Mutations in a nanobody designed against a Bacteroidota nucleotidyltransferase domain

The target is a polymerase beta nucleotidyltransferase domain-containing protein from Bacteroidota, and the sequence may represent just one domain.

Target sequence: MKELRLDIKPRAHITRYVFGSAVYSDTPSDIDVAIIYDRQYVSVEDAIAYRRALVNEMRVLNSMMIDAILLSMEEEMEMAFLENAKYLAF

Starting nanobody: QVQLQESGGGLVQAGGSLRLSCAASGNINRNEIMGWYRQAPGKEREFVASISRGGIALYADSVKGRFTISRDNAKNTVYLQMNSLKPEDTAVYYCAVGPPSRRYDPDGDAYWGQGTQVTVSS

A model of the two together, with the target as the first chain:
Amino acid sequence: MKELRLDIKPRAHITRYVFGSAVYSDTPSDIDVAIIYDRQYVSVEDAIAYRRALVNEMRVLNSMMIDAILLSMEEEMEMAFLENAKYLAF
Amino acid sequence: QVQLQESGGGLVQAGGSLRLSCAASGNINRNEIMGWYRQAPGKEREFVASISRGGIALYADSVKGRFTISRDNAKNTVYLQMNSLKPEDTAVYYCAVGPPSRRYDPDGDAYWGQGTQVTVSS
């Protein structure tokens, strides 16, 4: 698994995961990220801003394309997006 | 391959209403979120509203209580009812359809419409 460089710290009520080839490879072509937030505590605008900051920082620090999804907890429960993928919290 | 056809934009006086529609043609996956974004001159494209396949709706704070998003899954169509319109709502409104990944990137998984102009005069 590729070591990911990031200065932005975990935030309460937002959970972030890496998935896809970056979990299985030291040389992935891009990094797939899922960001799940609790909309009771985090507004959709704040979640969008968090995603944007995370993607920009990770892209620069790792010199790689970052594909990040953003879902509220309710949307993830509906989609079961992570249920069908191997993922690691970071 | 998804094609998006937006309609319903136009010129309206402040306090008025418009209803935007966006019909998606082609094969739409089960994880797709439909939504509306807008871009005013000199500004970045910003989130307005989104709705999941199951009806989970999200709104930007600036439009909550005035705008309502809905979708008809049988017609693959998303609607934005815009009430109590203000001059600051003036923008090109874009429909977007796709999974939540890369929805802000033009070459990502999301499909974007051509945009429809909404102009709110004082």

The site comprises the target strand from Asp67 to Ser72, a loop bearing Arg39, a helix bearing Val44, Glu45, Ile48, Arg51 and Arg52, and a helix bearing Glu74, Glu75, Glu78 and Met79. Both chains are numbered sequentially, without an antibody scheme. Every structure and binding outcome described here is computed, not measured.

All mutations are in the nanobody. Each mutant is built on and compared with the reference, the best design up to that point, which is initially the starting nanobody.

P99N, in CDR3, is likely neutral for binding relative to the reference. Neither proline nor asparagine makes a stable contact with the target, which may explain the tolerance. Pro99 stays.

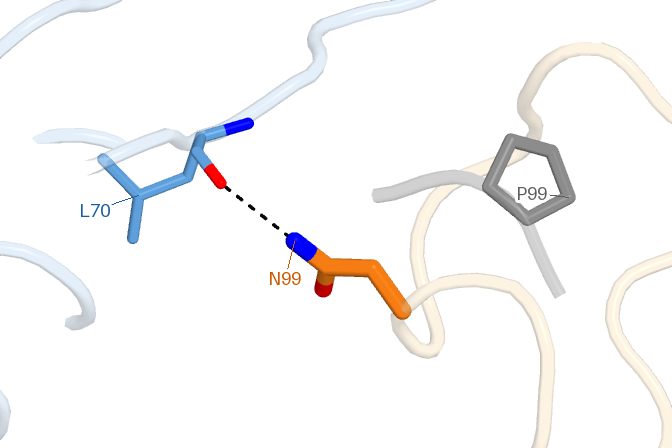
P99N near target Leu70, with the old side chain in gray, the new one in orange and target residues in blue. The close-ups each come from a single predicted structure, whose polar contacts are dashed; some don't hold up in repeat predictions, and the text doesn't count them.

The nanobody bearing S52K, in CDR2, is predicted to engage the target far less tightly than the reference does. Ser52 hydrogen-bonds to target Glu78, whereas the mutant has no reliable pose. Lysine complements the acidic helix in charge, but a long, charged side chain may be hard to accommodate here. Serine is kept.

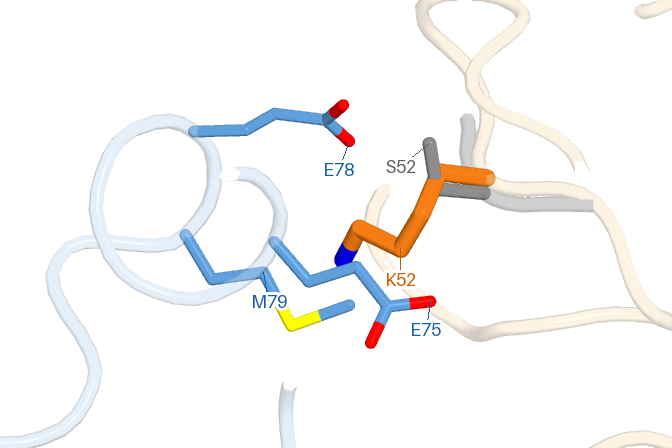
S52K overlaid on the reference pose, with target Glu75, Glu78 and Met79.

Predicted affinity after S101R+R102G, in CDR3, is greatly reduced. In the reference, Ser101 rests against target Ile69 and Arg102 forms a salt bridge with target Asp67. The mutant cannot be placed with confidence, so moving the charge along the loop does not appear to replace that arrangement. The two mutations cannot be judged separately, and neither is retained.

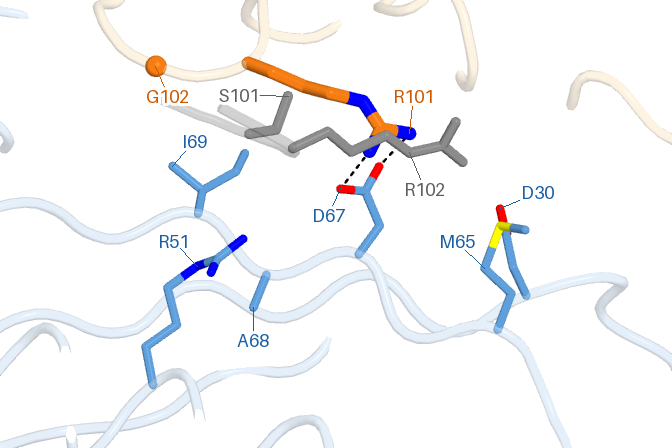
S101R+R102G, with target Arg51, Asp67, Ala68 and Ile69.

P100Y, also in CDR3, is likely to be highly detrimental to binding. Pro100 lies against target Leu71, while the tyrosine mutant yields no dependable complex. Proline's compact ring may both fit the strand and restrain the loop in a way tyrosine cannot. It is kept.

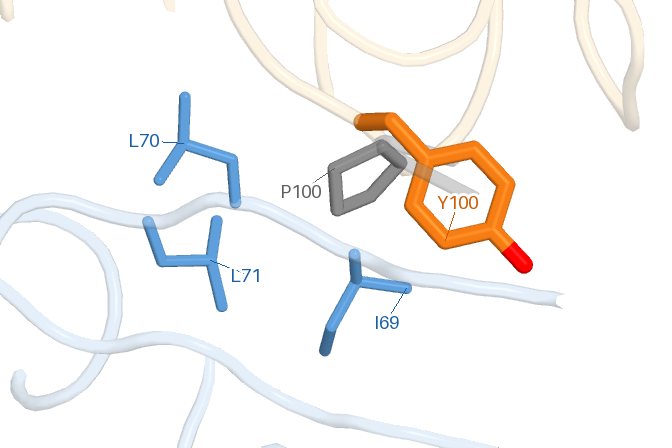
P100Y overlaid on the reference pose, with target Ile69, Leu70 and Leu71.

With L58R, in CDR2, the nanobody is expected to engage the target much less tightly. Leu58 contacts target Arg39, and the mutant has no well-defined binding mode. Exchanging a hydrophobic side chain for a positive charge beside another arginine is plausibly unfavorable. The mutation is dropped.

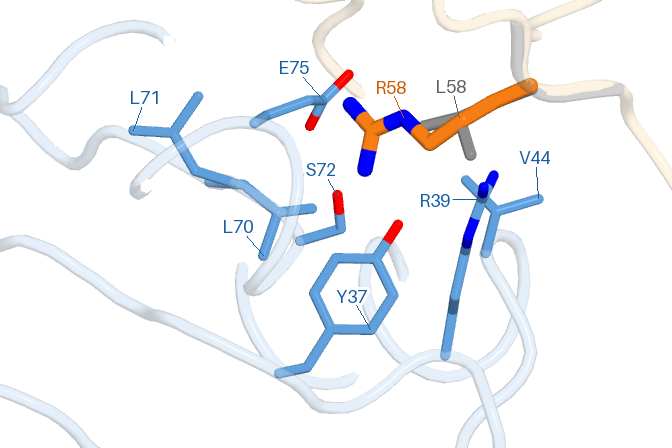
L58R overlaid on the reference pose, with target Arg39, Val44 and Glu75.

Computed affinity after L58I is improved. Isoleucine keeps leucine's contact with target Arg39 and also reaches Val44 and Glu75, although nanobody Ile56 loses contact with target Glu78. Branching closer to the backbone seems to fill this space better while preserving its hydrophobic character. This mutant becomes the reference.

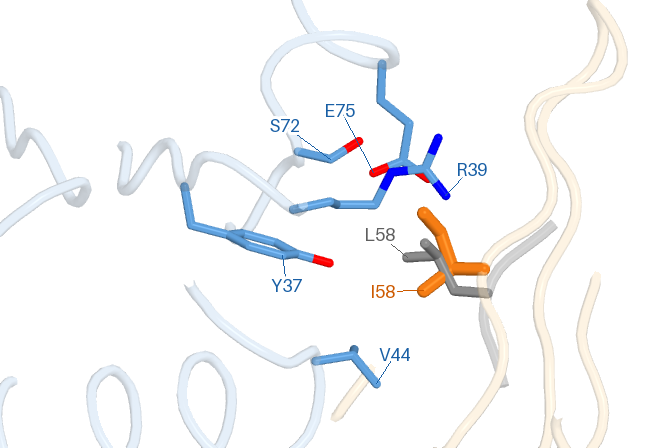
L58I, with target Arg39, Val44 and Glu75.

S101Y is likely to leave binding about the same. In the current reference, Ser101 only grazes target Arg51 and the stretch from Asp67 to Ile69, whereas tyrosine settles against Ile69. Nanobody Ile56 regains target Glu78, but nanobody Tyr104 loses target Val44. These changes may offset one another, and serine stays.

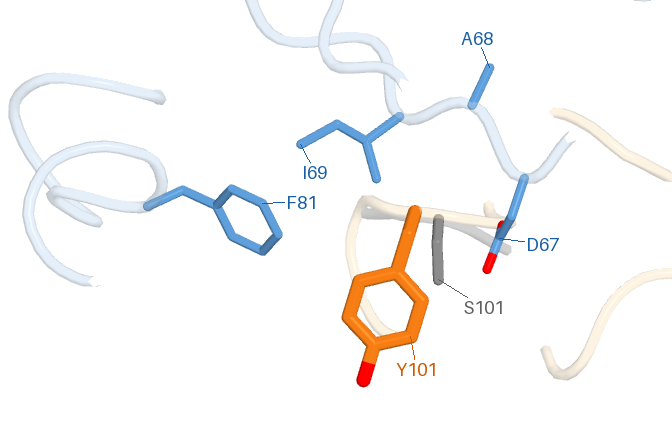
S101Y, with target Asp67, Ala68, Ile69 and Phe81.

The nanobody bearing S52L is predicted to bind about as tightly as the reference. Leucine trades the hydrogen bond to target Glu78 for packing against Glu75, Glu78 and Met79. Nanobody Pro100 shifts from target Leu71 to Phe81, while nanobody Ile33 and Tyr104 lose target Met79 and Val44, respectively. The hydrogen bond thus appears replaceable by nonpolar contact, but with no net gain, so Ser52 remains.

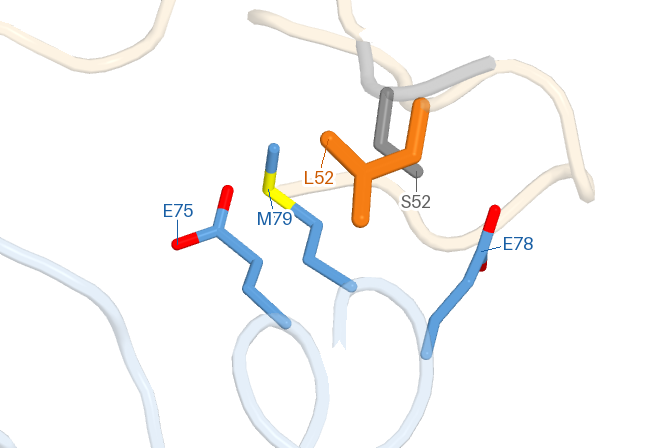
S52L, with target Glu75, Glu78 and Met79.

Predicted affinity after E32Y+R53W, in CDR1 and CDR2 respectively, is improved. Position 32 has no persistent target contact as either residue, and position 53 only brushes target Glu78 before and after. Nanobody Tyr104 loses target Val44. The contacts do not explain the gain, nor can it be assigned to one mutation. Both enter the reference.

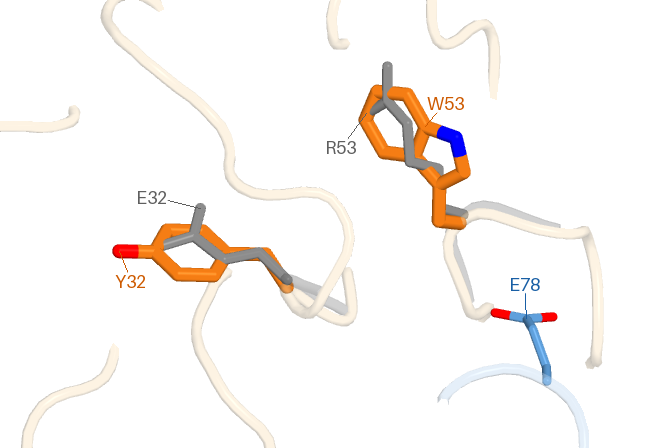
E32Y+R53W, with target Glu78.

G54Y, in CDR2, is likely very detrimental to binding. The Gly54 backbone hydrogen-bonds to target Glu78, whereas the tyrosine mutant packs against that glutamate without the bond. The bulky ring may disturb the loop geometry that the bond requires. Glycine is retained.

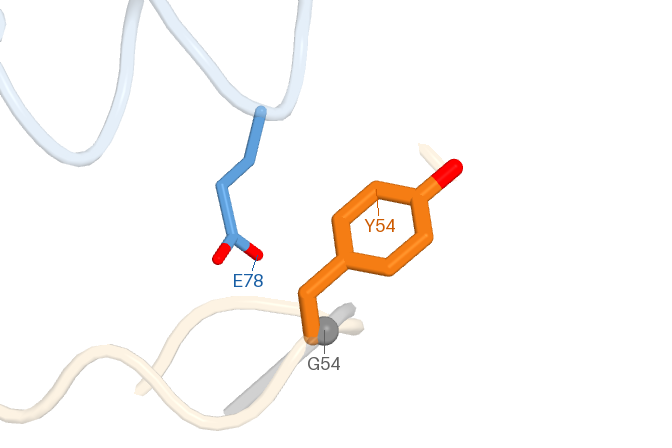
G54Y, with target Glu78.

The nanobody bearing R103F, in CDR3, is predicted to engage the target more tightly than the reference does. Arg103 hydrogen-bonds to the backbone of target Leu70 and forms a salt bridge with Glu75, while phenylalanine makes no lasting contact. However, nanobody Tyr104 now packs against and hydrogen-bonds to target Glu75, and nanobody Asp105 gains packing with target Arg51. Framework Asp61 loses its packing against target Glu45. The benefit is probably indirect, with the removal of arginine letting its neighbors settle. The mutation is carried forward.

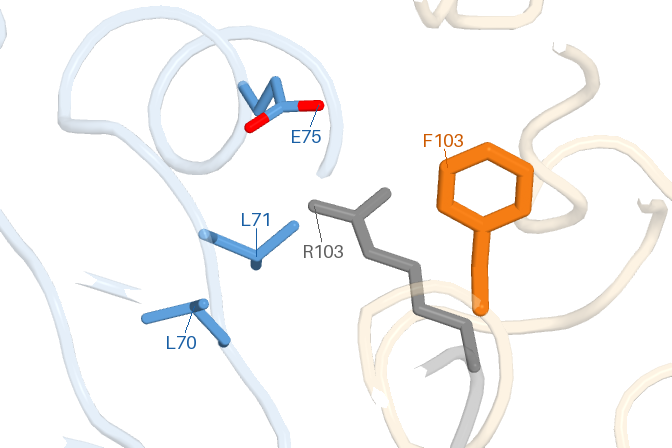
R103F, with target Leu70, Leu71 and Glu75.

Computed affinity after D105P, in CDR3, is reduced. Asp105 both packs against target Arg51 and forms a salt bridge with it, and proline preserves only the packing. The lost charge pair is the likely cause, though proline may also constrain the loop. Aspartate stays.

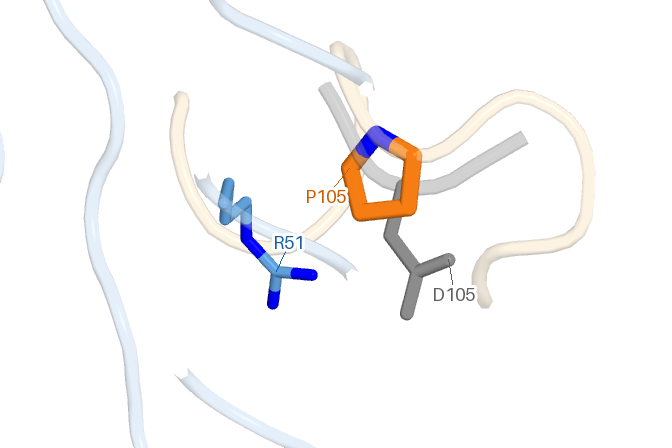
D105P, with target Arg51.

S52K, applied to the current reference, is likely to be strongly detrimental to binding. Lysine gives up serine's hydrogen bond to target Glu78 and instead packs against Glu75, forming a salt bridge. Nanobody Ile56 shifts from target Glu75 to Glu78, and nanobody Ile33 loses target Met79. Leucine was tolerated earlier despite also losing the hydrogen bond and the Ile33 contact, so lysine's length or the cost of burying its charge is a more plausible explanation. The mutation is discarded.

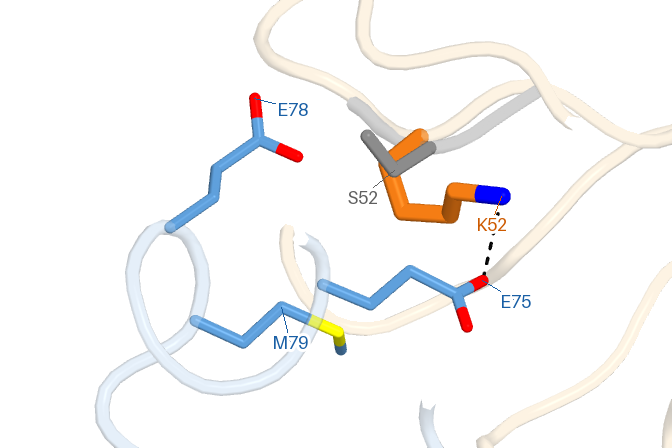
S52K, with target Glu75, Glu78 and Met79.

With I33T+Y104I, in CDR1 and CDR3 respectively, the nanobody is expected to bind far less tightly. Ile33 contacts target Met79, and Tyr104 lies against target Ile48, Leu70 and Glu75, hydrogen-bonding to the last. No convincing pose emerges for the mutant. Threonine offers less hydrophobic surface and isoleucine lacks tyrosine's ring and hydroxyl, so either could be responsible. Neither is kept.

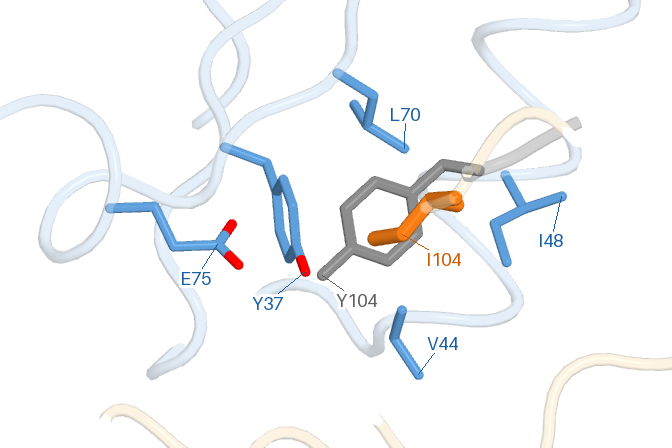
Y104I, with target Ile48, Leu70 and Glu75.

Predicted affinity after G54N is essentially unchanged. Asparagine preserves the backbone hydrogen bond to target Glu78 and adds packing against it, and nanobody Trp53 gains its own backbone bond to that residue. Asparagine readily adopts glycine-like backbone conformations, which may explain why it is tolerated where tyrosine is not. The reference stands.

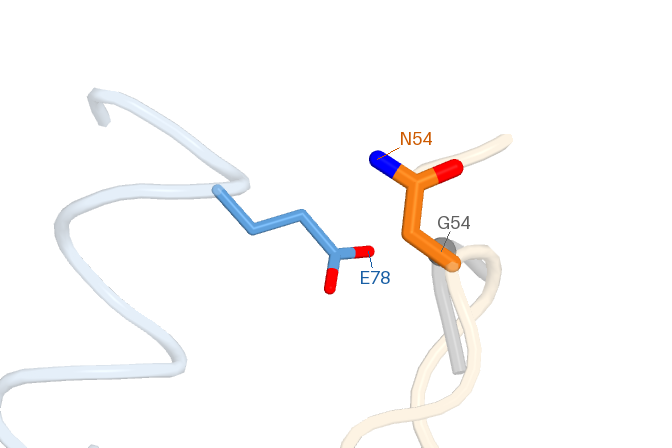
G54N, with target Glu78.

S101V is likely neutral for binding. Serine's contact with target Ile69 gives way to valine's with Asp67. As with tyrosine, a different uncharged side chain seems to matter little here, and Ser101 is retained.

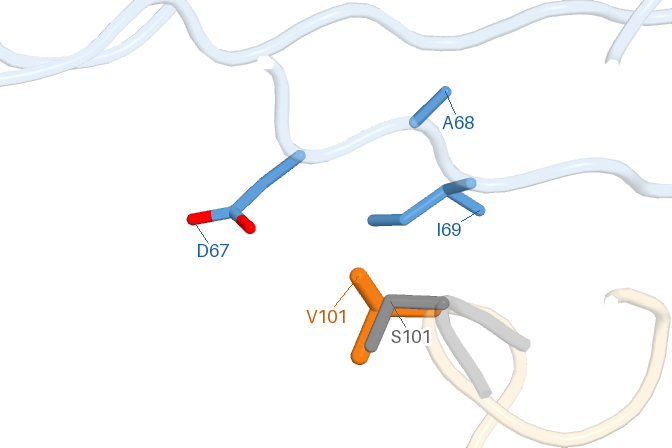
S101V, with target Asp67, Ala68 and Ile69.

The best design overall carries E32Y+R53W+L58I+R103F. It has a confidently modelled interface and is predicted to bind far better than the starting nanobody.

Final nanobody: QVQLQESGGGLVQAGGSLRLSCAASGNINRNYIMGWYRQAPGKEREFVASISWGGIAIYADSVKGRFTISRDNAKNTVYLQMNSLKPEDTAVYYCAVGPPSRFYDPDGDAYWGQGTQVTVSS

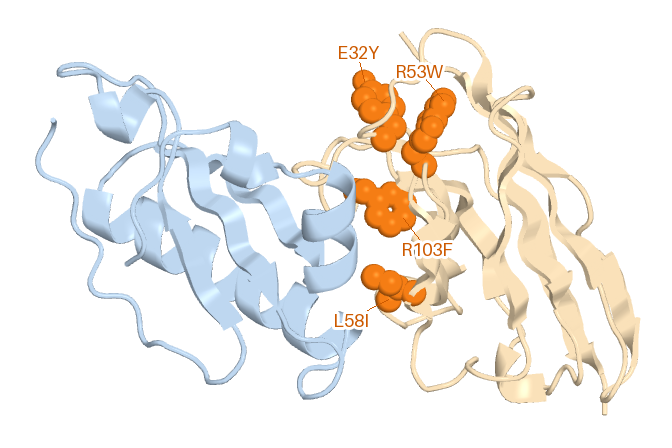
The final complex, with the target in pale blue, the nanobody in pale orange and side chains that differ from the start as orange spheres.

Along the target's acidic helix, the predictions favor uncharged CDR2 residues: serine or leucine at 52, and glycine or asparagine at 54 with a backbone bond to Glu78. Isoleucine is preferred at 58, between target Arg39, Val44 and Glu75. Nanobody Ile33, Phe47 and Ile56 supply further packing, though none was varied alone.

In CDR3, the predictions favor Pro100 against the target strand and an acidic residue at 105 opposite target Arg51. Phenylalanine is preferred to arginine at 103, apparently allowing Tyr104 to span target Ile48, Leu70 and Glu75. In the final model, nanobody Glu44 and Asp107 also pair with target Arg52. Positions 99 and 101 tolerate the uncharged replacements tried, and Tyr32 with Trp53 is favored as a pair for reasons that remain unclear.

The predictions argue against lysine at 52, arginine at 58, tyrosine at 54 or 100, proline at 105, and the combinations S101R+R102G and I33T+Y104I. On this site, they appear to reward a close fit more than added positive charge, despite the many glutamates.